The target is the flagellar protein FliT from an unclassified Marinomonas.

Target sequence: MEYHQALEDITLQINAAIEQSDIPLVLSLCQQGVKLVKDNEPAKPEDLDVLNAFQQSHTKAQLLVTKARDKLKGALSKSKHARKSIKQYKGISSNV

Starting minibinder: MTIEEEIEEVLDLLDKKLKKGKLSKNAREIIEKYLKELEEEKDEDSEKAVEILKIIAEFYFATLELIEIVEKVKKQ

In silico complex, binder last:
Amino acid sequence: MEYHQALEDITLQINAAIEQSDIPLVLSLCQQGVKLVKDNEPAKPEDLDVLNAFQQSHTKAQLLVTKARDKLKGALSKSKHARKSIKQYKGISSNV
Amino acid sequence: MTIEEEIEEVLDLLDKKLKKGKLSKNAREIIEKYLKELEEEKDEDSEKAVEILKIIAEFYFATLELIEIVEKVKKQ
């Protein structure tokens, strides 16, 4: 009851933040929602309706991540950094 | 290789893991270590970029966790 209502409220807030294109708020609300889900593990079949609705809003938020990645690429093009720990990065590609 | 190219490869890796719906604990720890090293090395010009990257990576991690939780309950 309280869990389901709280997750429904977060879902509504995510949808509203998406319409406003408030990317930091959307991502913060999504993280809050996932924390709530984790705090109520194990998930039960009766949770599926609210979980699916939350997941749907979370998936919509992924479209805003593309805009955030574009902004990141723009910010990086102004940097002239030399990478110091490139070996660890290559390990990621090999180990995953 | 530039830091820009490295970051793009990390983000592309996260995209691939998202499509698979799984991220191993080892892969997550490697990416988190990389983000920490970037944060420690940042200068004023790159500070905003590193902040944005951290927000994006944390969103990918949260998304993958949610996928696992929902999949588990659907298979009960």

Every structure and every effect on binding described here was computed rather than measured.

The first variant combined Leu11Glu, in the binder's first helix, with Leu66Arg, in its third. Leu11 had rested on target Arg69, and Leu66 on target Phe54, Gln55 and His58. The modelled interface deteriorated sharply, and the starting design remained the parent. The binder could no longer be placed with confidence. Burying charge where leucines had packed was probably costly, though either change could have been responsible.

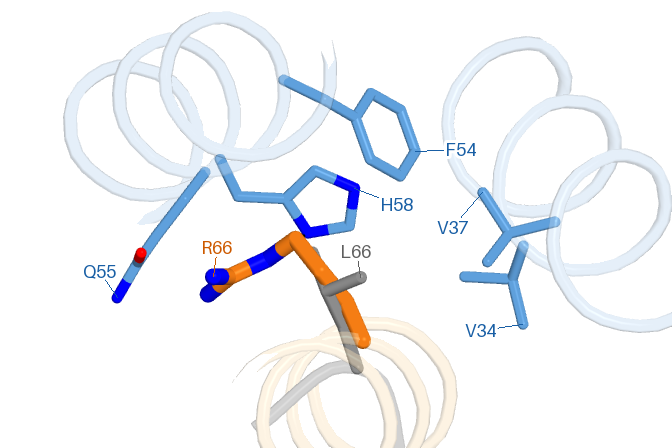
Leu66Arg beside target Phe54, Gln55 and His58, with the old side chain gray, the new one orange and target residues blue. Throughout, dashed lines are the polar contacts of just the one model drawn; the text follows the consensus of the predictions, so the two can differ.

Asp15Gln in helix 1 came with Glu58His in helix 3. Asp15 had formed a salt bridge with target Arg69, while Glu58 grazed target Gln31. The pair underperformed in silico and was dropped. Neither new residue held a steady contact, and the binder shifted, taking its Ile7 off target Leu76. Losing the charge pair with Arg69 plausibly contributed.

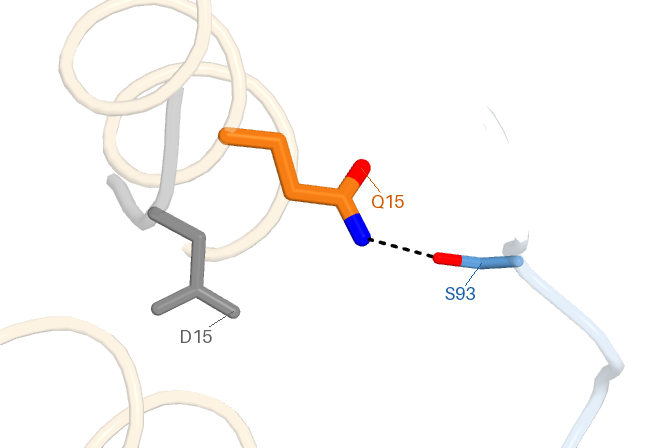
Asp15Gln and target Ser93, with the old binder superposed on the new pose.

Ile55Leu altered a helix 3 residue that lay against target Leu27. The modelled interface improved, and this became the parent. The leucine reached target Pro24, binder Glu58 settled against target Gln31, and binder Lys48 no longer sat near the like charge of target Lys71. Moving the side chain's branch outward may have suited this nonpolar patch, and leucine also favors a helix.

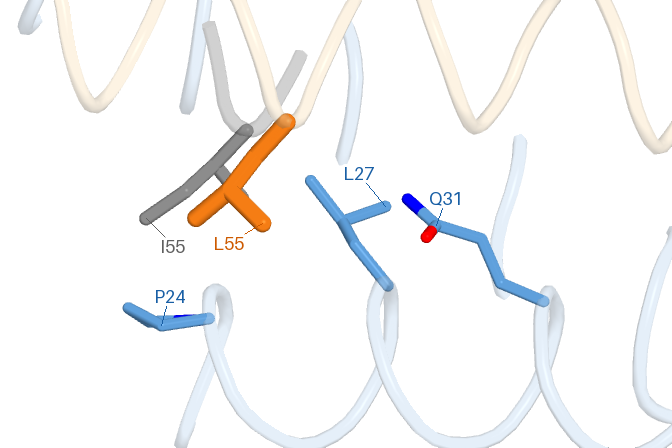
Ile55Leu with target Pro24, Leu27 and Gln31.

Next came Glu5Asp in helix 1 and Ala49Phe in helix 3. Glu5 had no stable partner, and Ala49 touched target Ala75 and Leu76. This variant outperformed the parent in silico by a wide margin and replaced it. Phe49 spread across target Leu72, Ala75, Leu76 and Ser79, and Asp5 paired with target Lys80. As the pose shifted, binder Glu4 hydrogen-bonded to target Ser79 and binder Asp12 paired with target Lys73, while binder Glu8 lost its salt bridge to target Arg69. The ring probably covered surface that alanine could not reach, but the new polar contacts may have shared the credit.

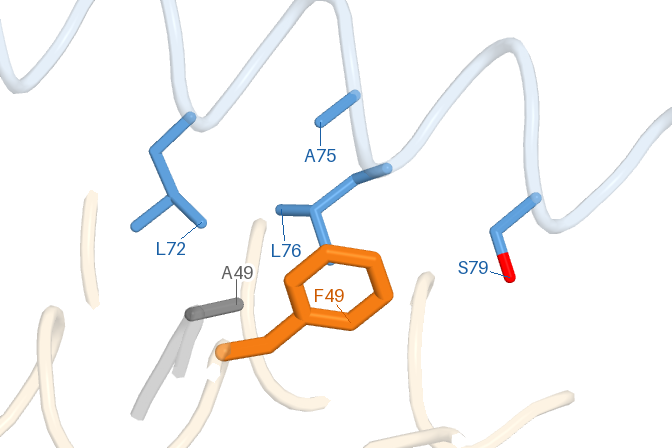
Ala49Phe with target Leu72, Ala75, Leu76 and Ser79.

Ser46Thr added a methyl group to a helix 3 residue with no steady target contact. It was predicted to be tolerated, with no clear gain, so the parent stayed. The threonine only brushed target Arg83, apparently too peripheral a contact to matter.

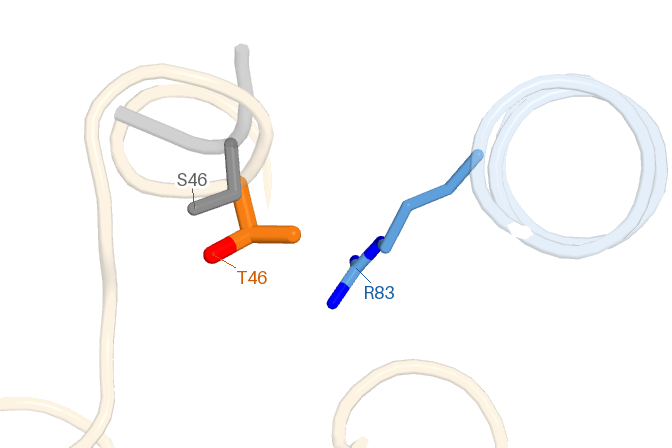
Ser46Thr near target Arg83.

Glu8Phe and Leu11Phe put two rings on helix 1, where Glu8 had leaned on target Lys73 and Leu11 on target Arg69, Leu72 and Lys73. The combination was predicted to be severely damaging and was discarded. Phe8 took over all three target residues, leaving Phe11 only Arg69, while binder Glu4 and Ile7 lost target Ser79 and Leu76, respectively. The added bulk may have unseated the start of the helix.

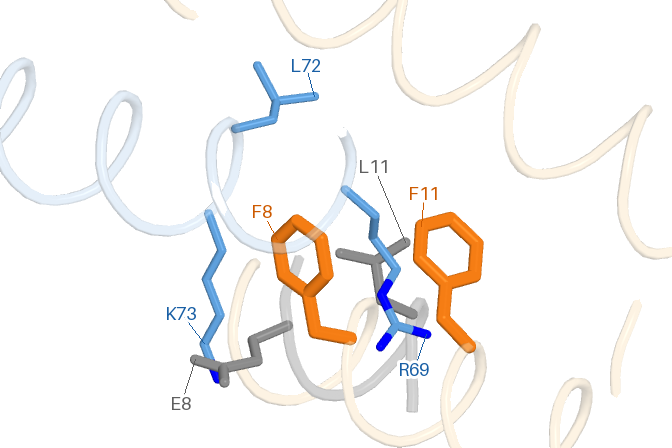
Glu8Phe and Leu11Phe with target Arg69, Leu72 and Lys73, the old binder superposed on the new pose.

Another variant joined Glu6Ile, at a helix 1 position without a steady partner, to Phe49Leu, replacing the ring that covered target Leu72, Ala75, Leu76 and Ser79. It fell far short of the parent in silico. Ile6 found no partner either, and Leu49 retained only Leu72. Reduced coverage was the likelier cause, although Glu6Ile could have affected the binder itself.

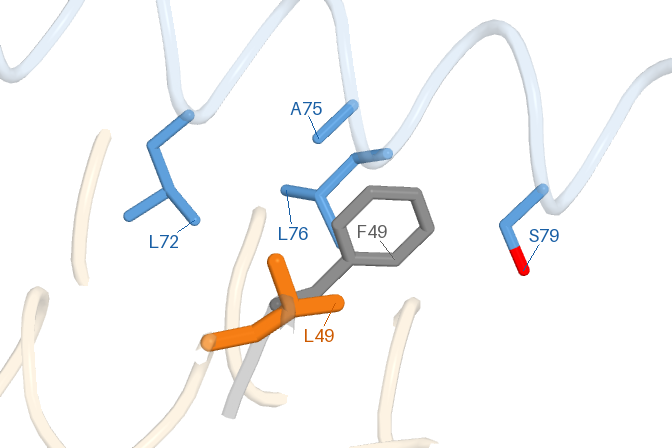
Phe49Leu with target Leu72, Ala75, Leu76 and Ser79.

Ile52Tyr and Leu66Tyr enlarged two helix 3 residues, the first lying on target Leu72 and the second on target Phe54, Gln55 and His58. The modelled interface deteriorated badly, and neither was kept. Tyr52 moved to target Ala68, while Tyr66 gained target Val34 and Val37 but lost His58. Binder Ile56, between them, came away from target Val65 and Arg69, suggesting that one or both rings kept the helix from seating closely.

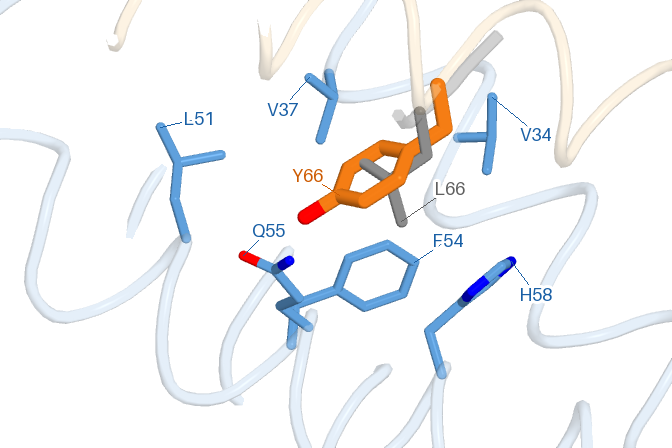
Leu66Tyr among target Val34, Val37, Leu51, Phe54, Gln55 and His58.

Leu18Ala shortened a helix 1 residue that just reached target Gln62. The change was predicted to be damaging, and the leucine stayed. Alanine made no steady target contact. So faint a lost contact explained little; the leucine may also have supported the binder's own packing.

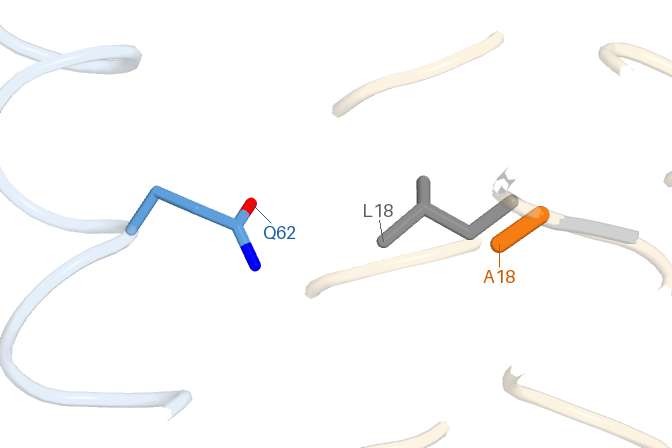
Leu18Ala near target Gln62.

Leu11Phe was then made alone, replacing the leucine set against target Arg69, Leu72 and Lys73. It underperformed the parent heavily in silico. The ring kept Arg69 and Leu72 but lost Lys73. Since the residue remained hydrophobic, the trouble was probably its size and flat shape.

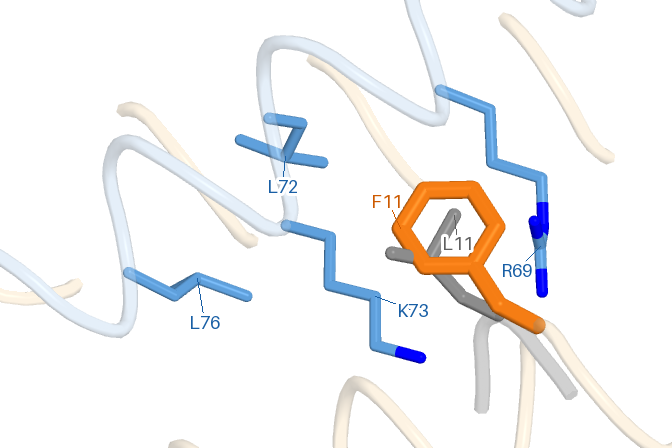
Leu11Phe with target Arg69, Leu72, Lys73 and Leu76.

The same Leu11Phe change was paired with Leu53Ala, which trimmed a helix 3 residue in marginal contact with target Leu72. The modelled interface again deteriorated greatly, and the parent stood. Phe11 touched only target Arg69, Ala53 had no steady contact, and binder Asp15 stopped packing against Arg69. Any room freed by the alanine evidently did not compensate for the ring.

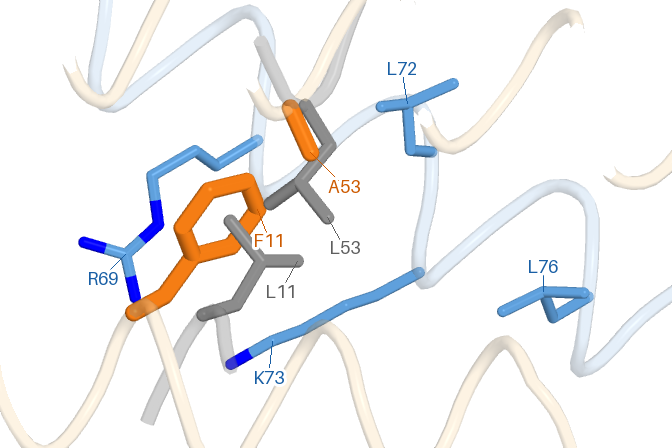
Leu11Phe and Leu53Ala with target Arg69, Leu72, Lys73 and Leu76.

Ile56Leu exchanged isomers at a helix 3 position resting on target Val65 and Arg69. This was predicted to be highly damaging and was not adopted. Leucine kept both partners, although binder Ile52 lost target Leu72. The contacts hardly accounted for so large an effect. Isoleucine's branch near the backbone may have fitted particularly well here, even though leucine had fared better one turn of sequence earlier in numbering, at the adjacent position 55.

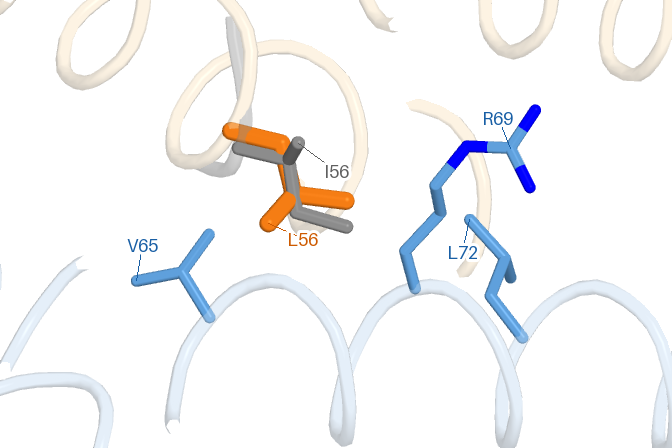
Ile56Leu with target Val65, Arg69 and Leu72.

Leu18Tyr and Glu58Lys changed two binder residues at the rim, which had lightly touched target Gln62 and Gln31, respectively. The variant underperformed in silico and was set aside. Tyr18 hydrogen-bonded to Gln62 and Lys58 packed on Gln31, but binder Lys19 now approached target Arg69. That repulsion may have outweighed the new contacts, though neither change was tested alone.

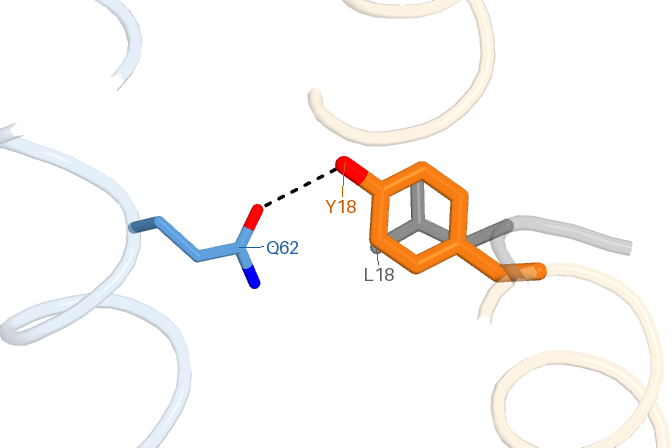
Leu18Tyr beside target Gln62.

Glu8Phe, on its own, replaced the helix 1 glutamate lying along target Lys73. The modelled interface deteriorated markedly, so the glutamate was retained. The ring contacted target Arg69, Leu72 and Lys73, and binder Asp15 gained hydrogen bonds to target Gln62 and Thr66. Binder Glu4, however, lost its hold on target Ser79 and traded packing against target Lys80 for a salt bridge. The ring probably displaced helix 1, while also removing an acid from beside a basic surface.

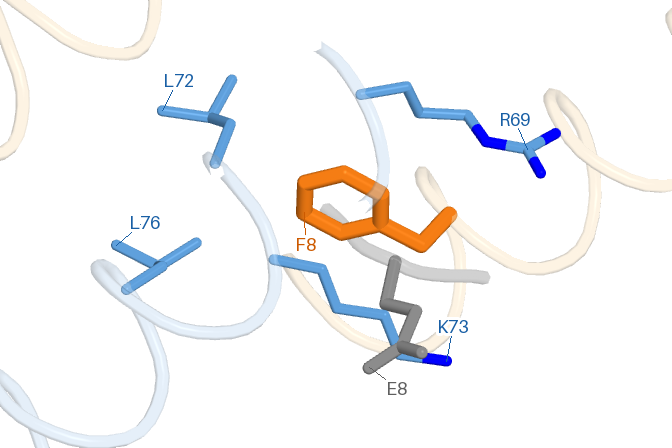
Glu8Phe with target Arg69, Leu72, Lys73 and Leu76, the old binder superposed on the new pose.

Glu65Lys reversed the charge of a helix 3 residue that packed against target Lys38 and formed a salt bridge with it. The reversal was predicted to be tolerated but brought no advantage, leaving the parent in place. Lys65 still lay along Lys38 and paired instead with target Glu41. With both charges within reach, one salt bridge apparently substituted for the other.

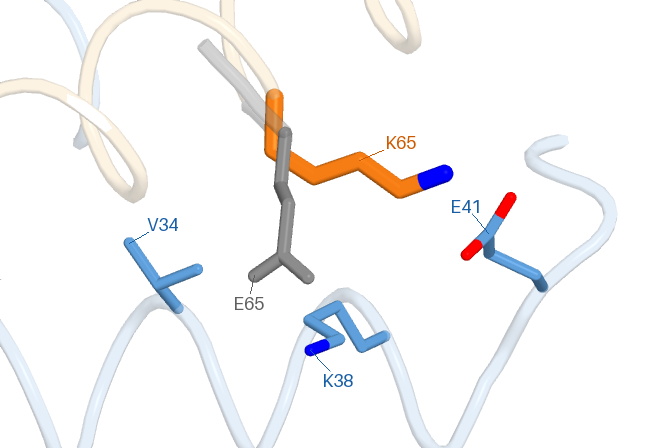
Glu65Lys with target Val34, Lys38 and Glu41.

Glu41His, at a binder helix 2 position with no steady target contact, accompanied Phe49Met, at the site over target Leu72, Ala75, Leu76 and Ser79. The pair was predicted to be damaging and was not kept. His41 also lacked a partner, while Met49 preserved all four. A flexible thioether may have covered the patch less well than a rigid ring, but an effect of His41 could not be excluded.

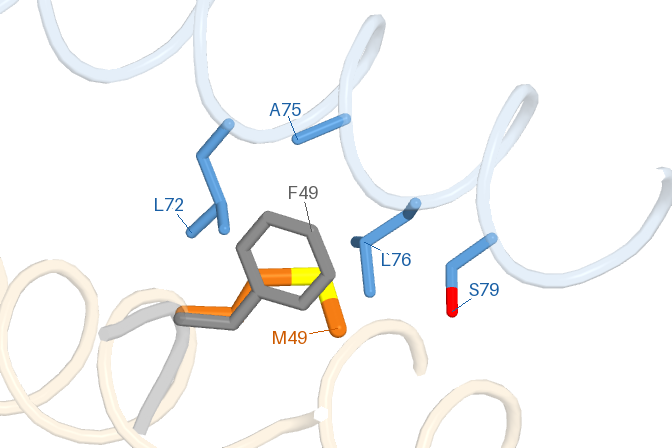
Phe49Met with target Leu72, Ala75, Leu76 and Ser79.

The best design overall carried Glu5Asp, Ala49Phe and Ile55Leu. It far outperformed the starting design in silico, with a confidently predicted interface.

Final sequence: MTIEDEIEEVLDLLDKKLKKGKLSKNAREIIEKYLKELEEEKDEDSEKFVEILKLIAEFYFATLELIEIVEKVKKQ

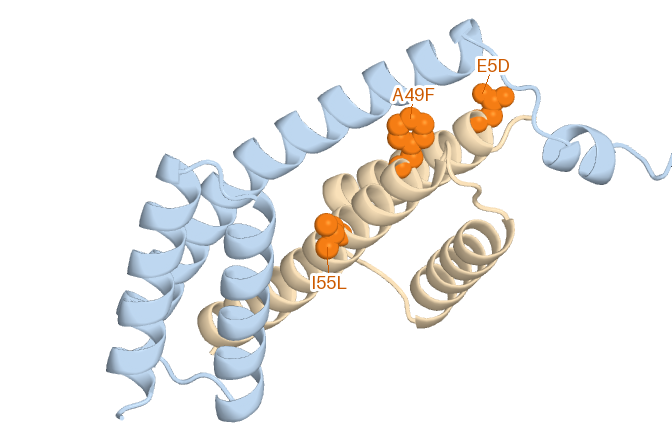
The final complex, with the target pale blue, the binder pale orange and side chains that differ from the start as orange spheres.

The predictions favored a binder whose third helix laid closely fitted, mostly nonpolar side chains along FliT. That meant a broad ring at 49 over target Leu72 to Ser79, leucine at 55 near target Pro24 and Leu27, and isoleucine at 56 against target Val65 and Arg69. Ile52 and Leu66 were best left aliphatic, on the evidence of combined changes only. Binder Phe59, which spanned target Leu27, Cys30 and His58 to Val65, was never varied, nor were Ile69 and Val73 farther along.

On helix 1, the models favored leucine at 11 and 18, with acids at 4, 5, 8, 12 and 15 facing the basic stripe of target Arg69, Lys73 and Lys80. Position 65 accepted either charge, and 46 took serine or threonine. The predictions argued against phenylalanine at 8 or 11 and leucine at 56 and, less directly, against charge at 11 or 66 and smaller side chains at 49.